# Reshaping a nanobody interface against a VOC domain protein

The target is a VOC domain-containing protein from Verrucomicrobiae: MQEFNHVGIPTTFEREGETYLEDAKLYITDFANHPYKIEWLRFEEDSPMPEILKTTAHVAYMVDDLEKAMEGKQTLLEPFEPMEGLRVAFILDDGAPVEFMQEI

The starting binder is a 125-residue nanobody: QVQLVESGGGLVQAGGSLRLSCAASGRTIKFYIMGWFRQAPGKEREFVAAISMRGKRTYYADSVKGRFTISRDNAKNTVYLQMNSLKPEDTAVYYCAALSLPYLSLYDPSSYNYWGQGTQVTVSS

Structure prediction before any mutation:
């Protein structure tokens, strides 16, 4: 099962309510409090995130099985745990970045 | 923005029970990790419990584990804290809080962007 979570949109424009994520060197806004579930992402020049995520919007889905969701897809970022109890990965679907999120 | 309002606090004798509710409005809580924190007079706000977005995982401070149960009902936009076997040291203002951002600790109050006003729980000996 896949359930829509948010749309991440890269930007160079500062917004109110940004939180800085030091490990990823980016500022993000709270998608959950946005009526259309937009997560604004303002990357620092030296962010270690893949370049395509700094220039291209991504859609994010909650999934029950991360490996199954990634099956047969080109991996952009291998599974990692951005916080306790959550596994995340990114794939490319015909060049479009897609994020999968699994509660564990 | 999401607004959180706690209720269910009060005065109770040691060994008693209370059930706290946190009603959310403005936004659905299904996109948030929800937490309960508490603050006793003269002390720092401390972690009590948290529950994942779909409720698959629950987390508890060691001091409340086995006595408190966090739950959520996303359809009613509400989070609960069932507090059993209450002790005088549980006396505090209890706060509901919401966290949606990655890379932040669910145990750290500074991770949570939205807070309720708090509800007083007083446990008499």
């Amino acid at each position: 099962m896949q359930e829509f979570n948010h749309v991440g949109i890269p930007t160079t424009f500062e917004r109110e309510g940004e939180t800085y994520l030091e490990d990823a060197k980016l500022y993000i806004t709270d998608f959950a409090n946005h009526p259309y579930k937009i997560e604004w992402l303002r990357f620092e020049e030296d962010s270690p995130m893949p370049e395509i995520l700094k220039t291209t919007a991504h859609v994010a889905y909650m999934v029950d099985d991360l490996e199954k969701a990634m099956e047969g897809k080109q991996t952009l970022l291998e599974p990692f745990e951005p916080m306790e109890g959550l596994r995340v990965a990114f794939i490319l679907d015909d060049g479009a970045p897609v994020e999968f999120m699994q509660e564990i | 923005q999401v607004q959180l309002v706690e209720s269910g606090g009060g005065l109770v004798q040691a060994g008693g029970s209370l059930r706290l509710s946190c009603a959310a409005s403005g936004r659905t809580i299904k996109f948030y990790i929800m937490g309960w924190f508490r603050q006793a007079p003269g002390k720092e706000r401390e972690f009590v419990a948290a529950i994942s977005m779909r409720g698959k995982r629950t987390y508890y401070a060691d001091s409340v584990k086995g006595r408190f149960t966090i739950s959520r009902d996303n359809a009613k936009n509400t989070v609960y804290l069932q507090m059993n076997s209450l002790k005088p040291e549980d006396t505090a203002v209890y706060y509901c809080a919401a966290l949606s951002l990655p890379y932040l600790s669910l145990y750290d109050p500074s991770s949570y962007n939205y807070w309720g006003q708090g509800t007083q729980v007083t446990v008499s000996s």

Numbering runs sequentially along each chain and follows no antibody scheme. The site is rich in acidic side chains. The binder's CDR1 lies against target Asp30 to Asn33, CDR2 meets target Glu3, Asp64, Glu84 and Glu103, and CDR3 reaches from target Asp30 to the nonpolar Leu21, Ile28 and Pro82.

All structures here are computer models, and every effect on binding is predicted from them, not measured. Each mutant is made from the best design so far, called the parent.

## 1. p.Arg57Leu and p.Ser100Gly

Against the starting design, the predicted advantage goes to the mutant. In CDR2, Arg57 forms a salt bridge with target Glu84 and a hydrogen bond to the backbone of Ile104, whereas leucine rests against target Gly85 and Glu103. In CDR3, glycine gives up serine's hydrogen bond to target Asp30. Neither swap can be credited alone, and both carry forward.

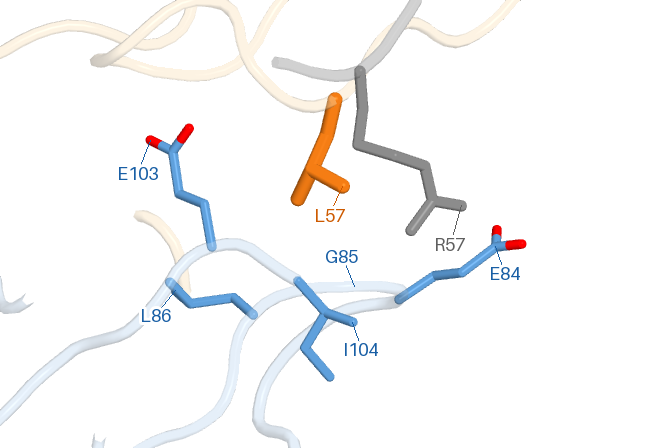
The p.Arg57Leu swap near target Glu84, Gly85 and Glu103, with the old side chain gray, the new one orange and target residues blue. Throughout, dashed lines are the polar contacts of just the one model drawn; only those that persist from model to model count as bonds in the text.

## 2. p.Ser52Lys, p.Arg54Tyr and p.Tyr103His

These swaps amount to a large loss in predicted binding. In the parent, Ser52 hydrogen-bonds to target Glu103, Arg54 pairs with target Glu3 and Asp64, and Tyr103 hydrogen-bonds to target Glu99. The mutant cannot be placed reliably on the target, so its contacts are unknown. The parent stays.

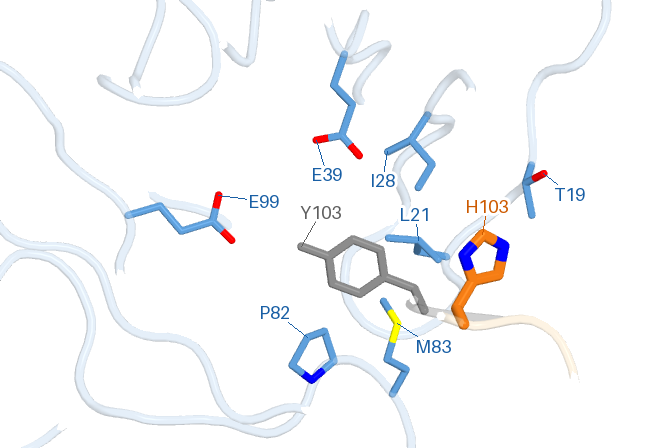
The p.Tyr103His swap near target Leu21, Pro82 and Glu99.

## 3. p.Tyr32Ser, p.Ser52Asp and p.Leu57Phe

The binder bearing these swaps is predicted to stick far worse than the parent and is dropped. No dependable complex emerges. Serine removes the CDR1 ring that lies on target Ala32 and Asn33, aspartate may repel target Glu103, and phenylalanine adds bulk near target Gly85. Any of these could contribute.

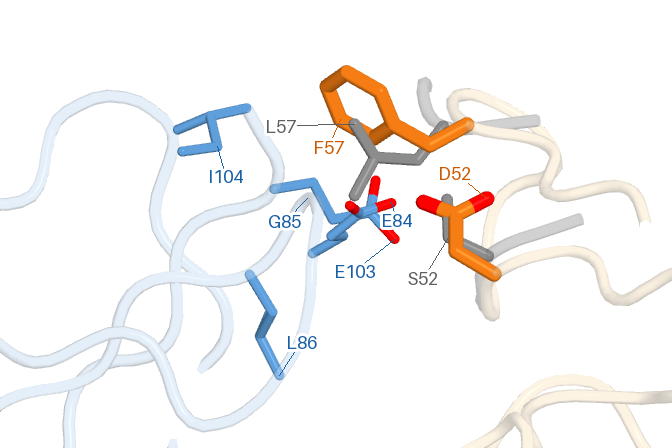
The p.Leu57Phe and p.Ser52Asp swaps near target Gly85 and Glu103.

## 4. p.Arg54Tyr and p.Leu106Glu

Given these swaps, the binder is expected to bind far worse, so the parent stands. The modelled placement is uncertain. Tyrosine cannot reproduce arginine's salt bridges, and glutamate puts a charge where CDR3's Leu106 touches target Met83, so both swaps plausibly suit this acidic site poorly.

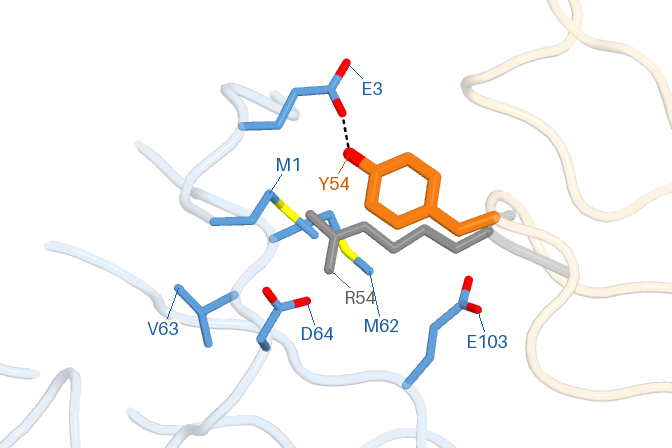
The p.Arg54Tyr swap near target Glu3, Met62 and Asp64.

## 5. p.Tyr114Lys

With the parent as reference, computed binding is better. Tyr114, at the end of CDR3, hydrogen-bonds to target Asp30 and Asn33. Lysine only grazes Asn33, while binder Asn113 picks up a hydrogen bond to target Asp30. These contacts do not readily explain the gain, though positive charge may complement the acidic surface. Lys114 carries forward.

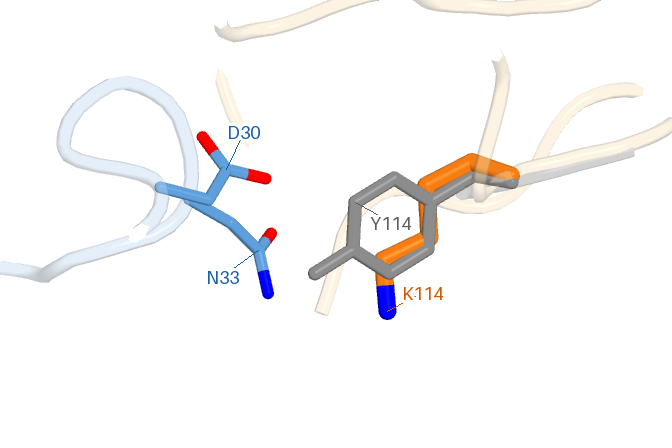
The p.Tyr114Lys swap beside target Asp30 and Asn33.

## 6. p.Leu57Arg, p.Pro102Tyr and p.Lys114Tyr

This mutant is predicted to bind far more loosely than the parent and is set aside. Arg57 regains its salt bridge to target Glu84, and Tyr114 its hydrogen bonds. In CDR3, Pro102 touches target Phe31 and Leu86. Tyrosine also reaches target Pro82, Met83 and Met101 and bonds to Glu99, while binder Tyr103 loses its own bond to that glutamate. Broader contact need not mean a better fit.

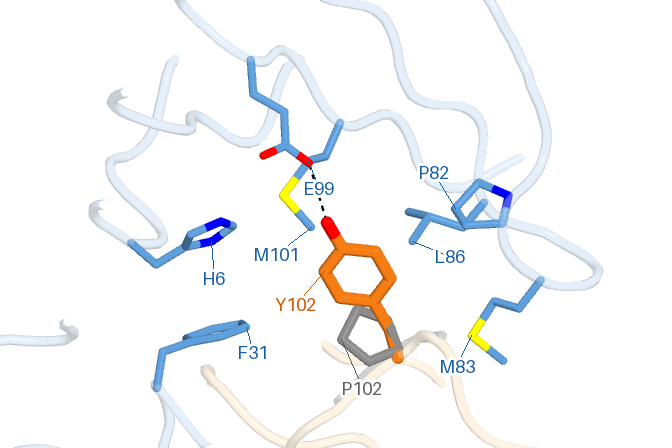
The p.Pro102Tyr swap among target Phe31, Met83, Leu86 and Glu99.

## 7. p.Ile33Met and p.Ser52Arg

The predicted advantage lies heavily with the parent, which is kept. Its CDR1 residue Ile33 rests on target Met83, and its small Ser52 sits against target Glu103. Arginine might be too long there despite its attractive charge, but the mutant yields no trustworthy arrangement to inspect.

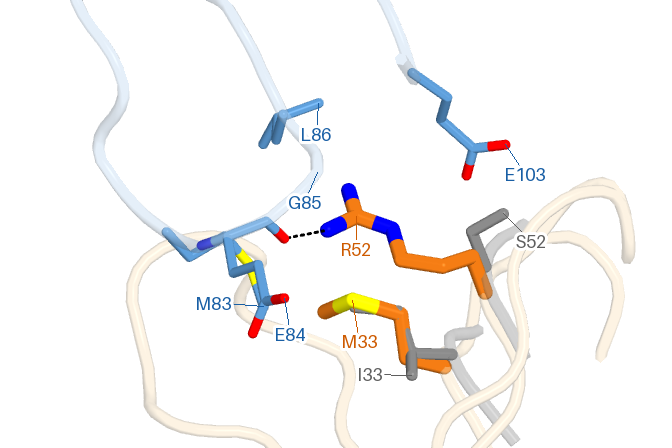
The p.Ser52Arg and p.Ile33Met swaps near target Met83 and Glu103.

## 8. p.Phe31Arg, p.Tyr32Lys and p.Arg54Ser

In the model, this combination is a large loss for binding. It removes the CDR1 rings that cover target Asn5, Ala32, Asn33 and Lys37, along with the charge of binder Arg54. No clear binding mode appears, so the added CDR1 charges seem not to compensate. The parent remains.

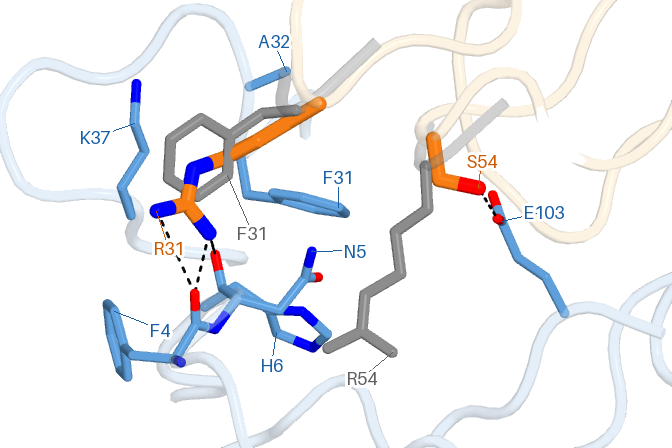
The p.Phe31Arg and p.Arg54Ser swaps with target Asn5, Ala32, Lys37 and Glu103.

## 9. p.Tyr32Val and p.Leu104Ile

A binder carrying this pair is expected to hold the target far less well, and neither swap is kept. In the parent, Tyr32 lies on target Ala32 and hydrogen-bonds to Asn33, while CDR3's Leu104 touches target Thr19. Both replacements branch close to the backbone and may fit differently, but their contacts are unresolved.

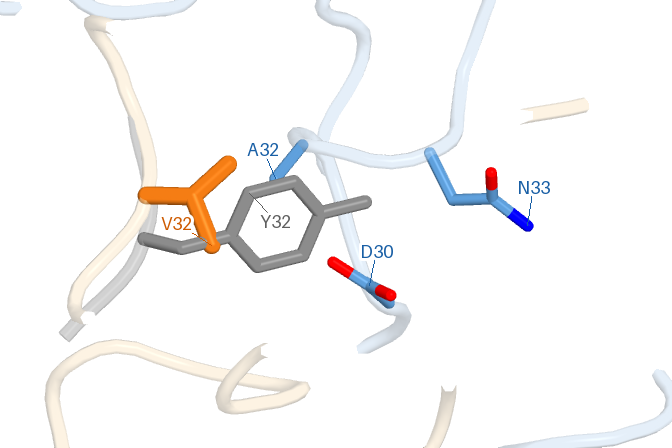
The p.Tyr32Val swap near target Asp30, Ala32 and Asn33.

## 10. p.Ser52Lys

With this swap alone, the binder is predicted to bind far worse, and the parent stays. Although no reliable complex is found, the swap is clearly sufficient for a loss like that of mutant 2. A small hydroxyl group seems to suit target Glu103 better than a long, positive side chain does.

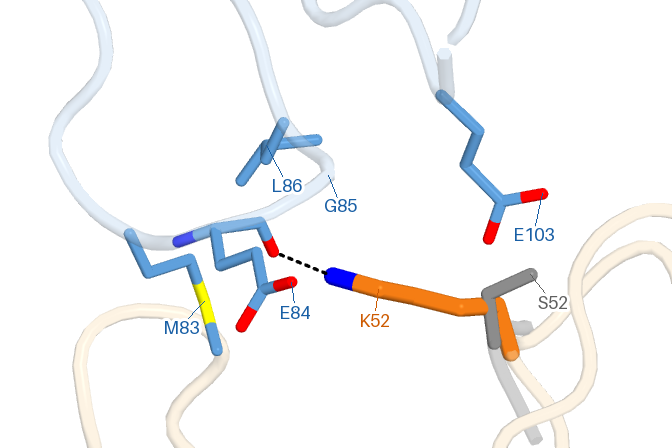
The p.Ser52Lys swap near target Leu86 and Glu103.

## 11. p.Tyr32Val

Relative to the parent, computed binding is far worse, so Tyr32 is retained. The binder again lacks a credible placement, this time with Leu104 intact. Valine probably misses both the broad ring and the hydroxyl that tyrosine offers target Ala32 and Asn33.

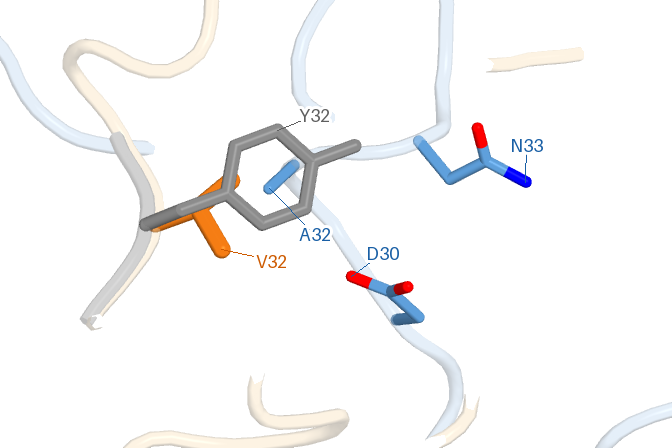
The p.Tyr32Val swap beside target Asp30, Ala32 and Asn33.

## 12. p.Tyr32Ser, p.Arg54Val and p.Gly100Leu

The prediction is a looser binder than the parent, which stands. Ser32 hardly reaches target Ala32. Val54 keeps a backbone hydrogen bond to target Glu103 but loses the salt bridges, and Leu100 lays a nonpolar group against target Asp30. The contacts do not explain why this mutant keeps a defined placement when p.Tyr32Val alone does not.

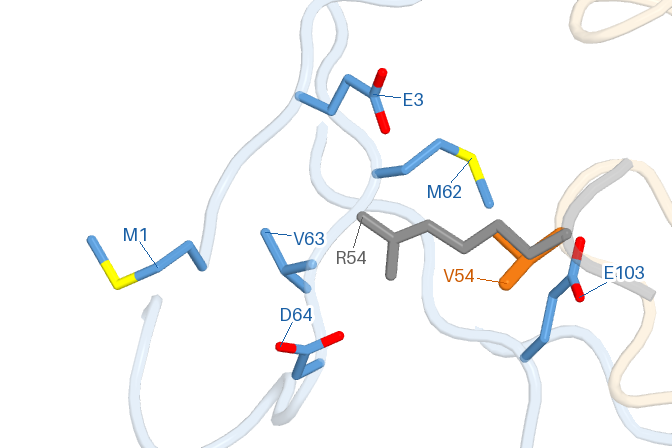
The p.Arg54Val swap near target Glu3, Asp64 and Glu103.

## 13. p.Ser52Thr, p.Gly100Ser and p.Leu101Asn

Here the mutant has a large predicted advantage over the parent. Thr52 preserves the hydrogen bond to target Glu103. The restored Ser100 bonds to target Asp30, as binder Tyr32 now does too. In CDR3, Leu101 touches target Thr19, Ile28 and Asp30, whereas asparagine keeps the Ile28 contact and adds a hydrogen bond to target Glu39.

Matching compact donors to carboxylates is a plausible reason for the gain, though no swap is isolated. All three carry forward.

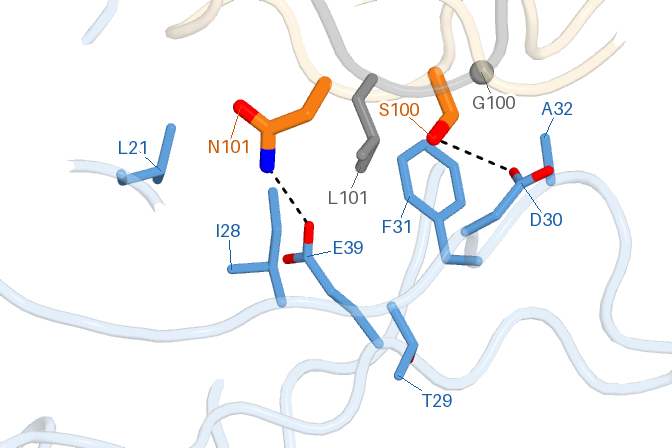
The p.Leu101Asn and p.Gly100Ser swaps near target Ile28, Asp30 and Glu39.

## 14. p.Arg54Ser and p.Leu57Arg

Together these swaps are a large predicted loss, and the parent is kept. They remove the arginine that pairs with target Glu3 and Asp64 and the leucine lying on target Gly85, Leu86 and Glu103, leaving no convincing complex. Since the starting design accommodates Arg57, suspicion falls more on Ser54, without proof.

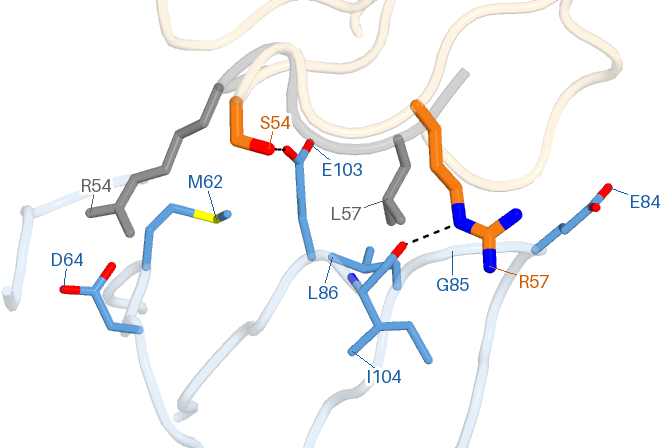
The p.Arg54Ser and p.Leu57Arg swaps near target Asp64, Glu84 and Glu103.

## 15. p.Leu57Ile

The binder bearing isoleucine is predicted to stick about as well as the parent. Both side chains touch target Gly85, Leu86 and Glu103, suggesting that this patch accepts either shape of a medium nonpolar group. Leu57 stays.

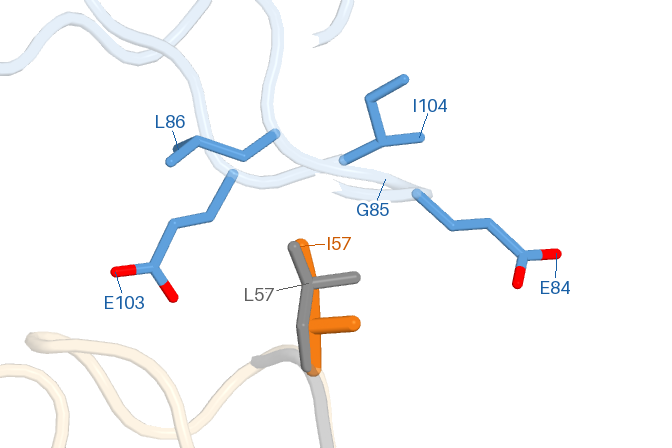
The p.Leu57Ile swap beside target Gly85, Leu86 and Glu103.

## 16. p.Gly55Phe and p.Tyr59Arg

Given these CDR2 swaps, the binder is expected to bind far worse, and both are discarded. The backbone of Gly55 hydrogen-bonds to target Glu103, while Tyr59 lies against target Glu84 and bonds to its backbone. Phenylalanine may distort the loop, but the mutant's position is too uncertain to tell.

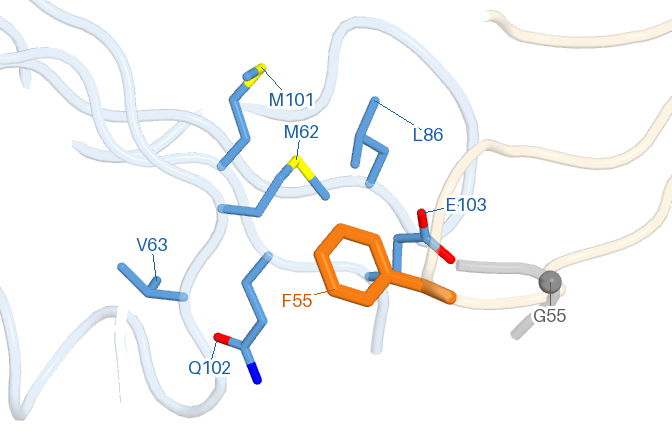
The p.Gly55Phe swap, with the mutant laid onto the parent's pose, near target Met62, Val63 and Glu103.

## 17. p.Leu57Ser

Compared with the parent, modelled binding is worse. Serine trades leucine's packing for a hydrogen bond to the backbone of target Ile104, and binder Arg54 and Lys56 lose bonds to the backbones of target Val63 and Glu103. Taken with the isoleucine result, this suggests that nonpolar bulk matters here. Leu57 is retained.

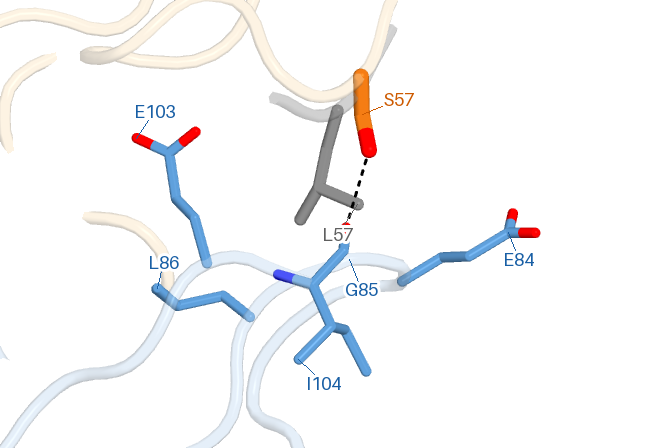
The p.Leu57Ser swap near target Gly85, Glu103 and Ile104.

## 18. p.Tyr32His and p.Lys114Ser

This mutant is predicted to be a much looser binder, so the parent remains. Histidine is aromatic but shorter, and may not reproduce tyrosine's bonds to target Asp30 and the Asn33 backbone. Serine removes a positive side chain beside target Asn33. No reliable structure supports either explanation over the other.

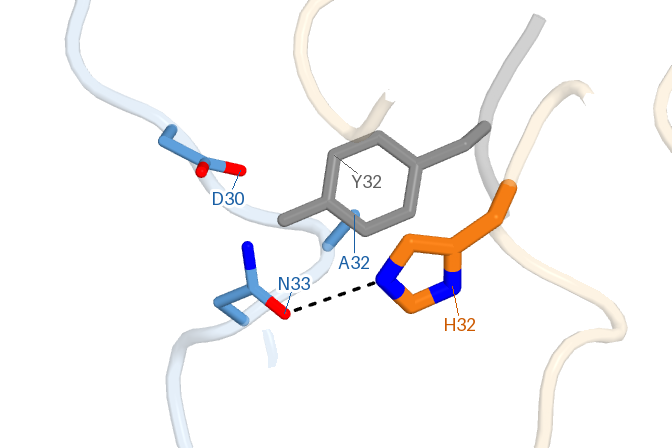
The p.Tyr32His swap near target Asp30, Ala32 and Asn33.

## 19. p.Thr52Asn

The predicted advantage goes to the parent by a wide margin, and Thr52 stays. Threonine touches and hydrogen-bonds to target Glu103, while the mutant finds no well-supported fit. Asparagine can also donate hydrogen bonds, so size and geometry probably matter as well as polarity.

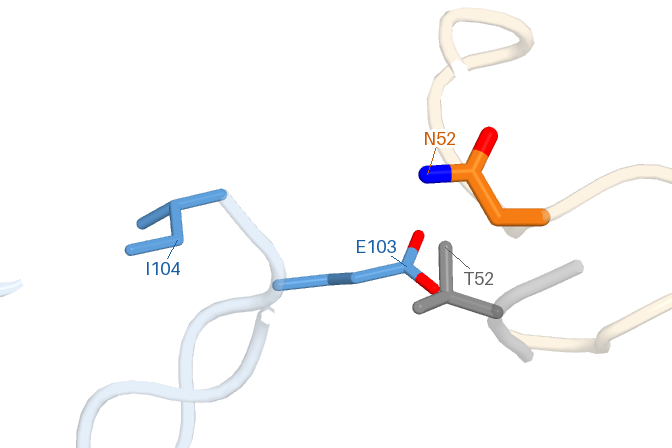
The p.Thr52Asn swap beside target Glu103 and Ile104.

## The resulting design

The best design overall is mutant 13: QVQLVESGGGLVQAGGSLRLSCAASGRTIKFYIMGWFRQAPGKEREFVAAITMRGKLTYYADSVKGRFTISRDNAKNTVYLQMNSLKPEDTAVYYCAALSNPYLSLYDPSSYNKWGQGTQVTVSS

It differs from the start by p.Ser52Thr, p.Arg57Leu, p.Leu101Asn and p.Tyr114Lys, with position 100 back at serine. Its predicted binding is far better than the starting design's, and its interface is modelled with confidence.

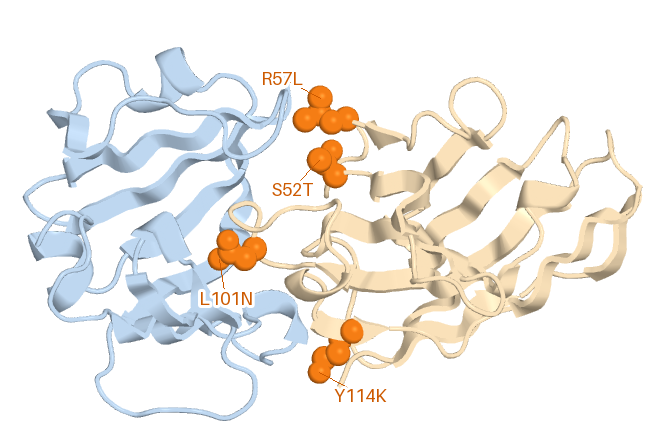
The whole final complex, with the target pale blue, the binder pale orange and side chains that differ from the start as orange spheres.

## What this target wants from a binder

In CDR2, the predictions favor a close fit around target Glu103, which is held by backbone hydrogen bonds from binder residues 53 to 56. They prefer serine or threonine at position 52 and leucine or isoleucine at 57. Arg54, paired with target Glu3 and Asp64, looks worth keeping, since every mutant lacking it fares worse, although it is never swapped alone.

In CDR1, they favor Tyr32 against target Asp30, Ala32 and Asn33, with binder Phe31 packing alongside. In CDR3, the favored design offers Ser100 and Asn101 to target Asp30 and Glu39, a pairing supported only together with Thr52, while binder Tyr103 covers the nonpolar patch around target Leu21 and Pro82. Lysine is preferred to tyrosine at binder position 114.

The predictions argue against lysine or asparagine at binder position 52, valine at 32 and serine at 57, each unfavorable alone. Adding positive charge indiscriminately is also disfavored: even on this acidic surface, a side chain appears to need the right size and reach.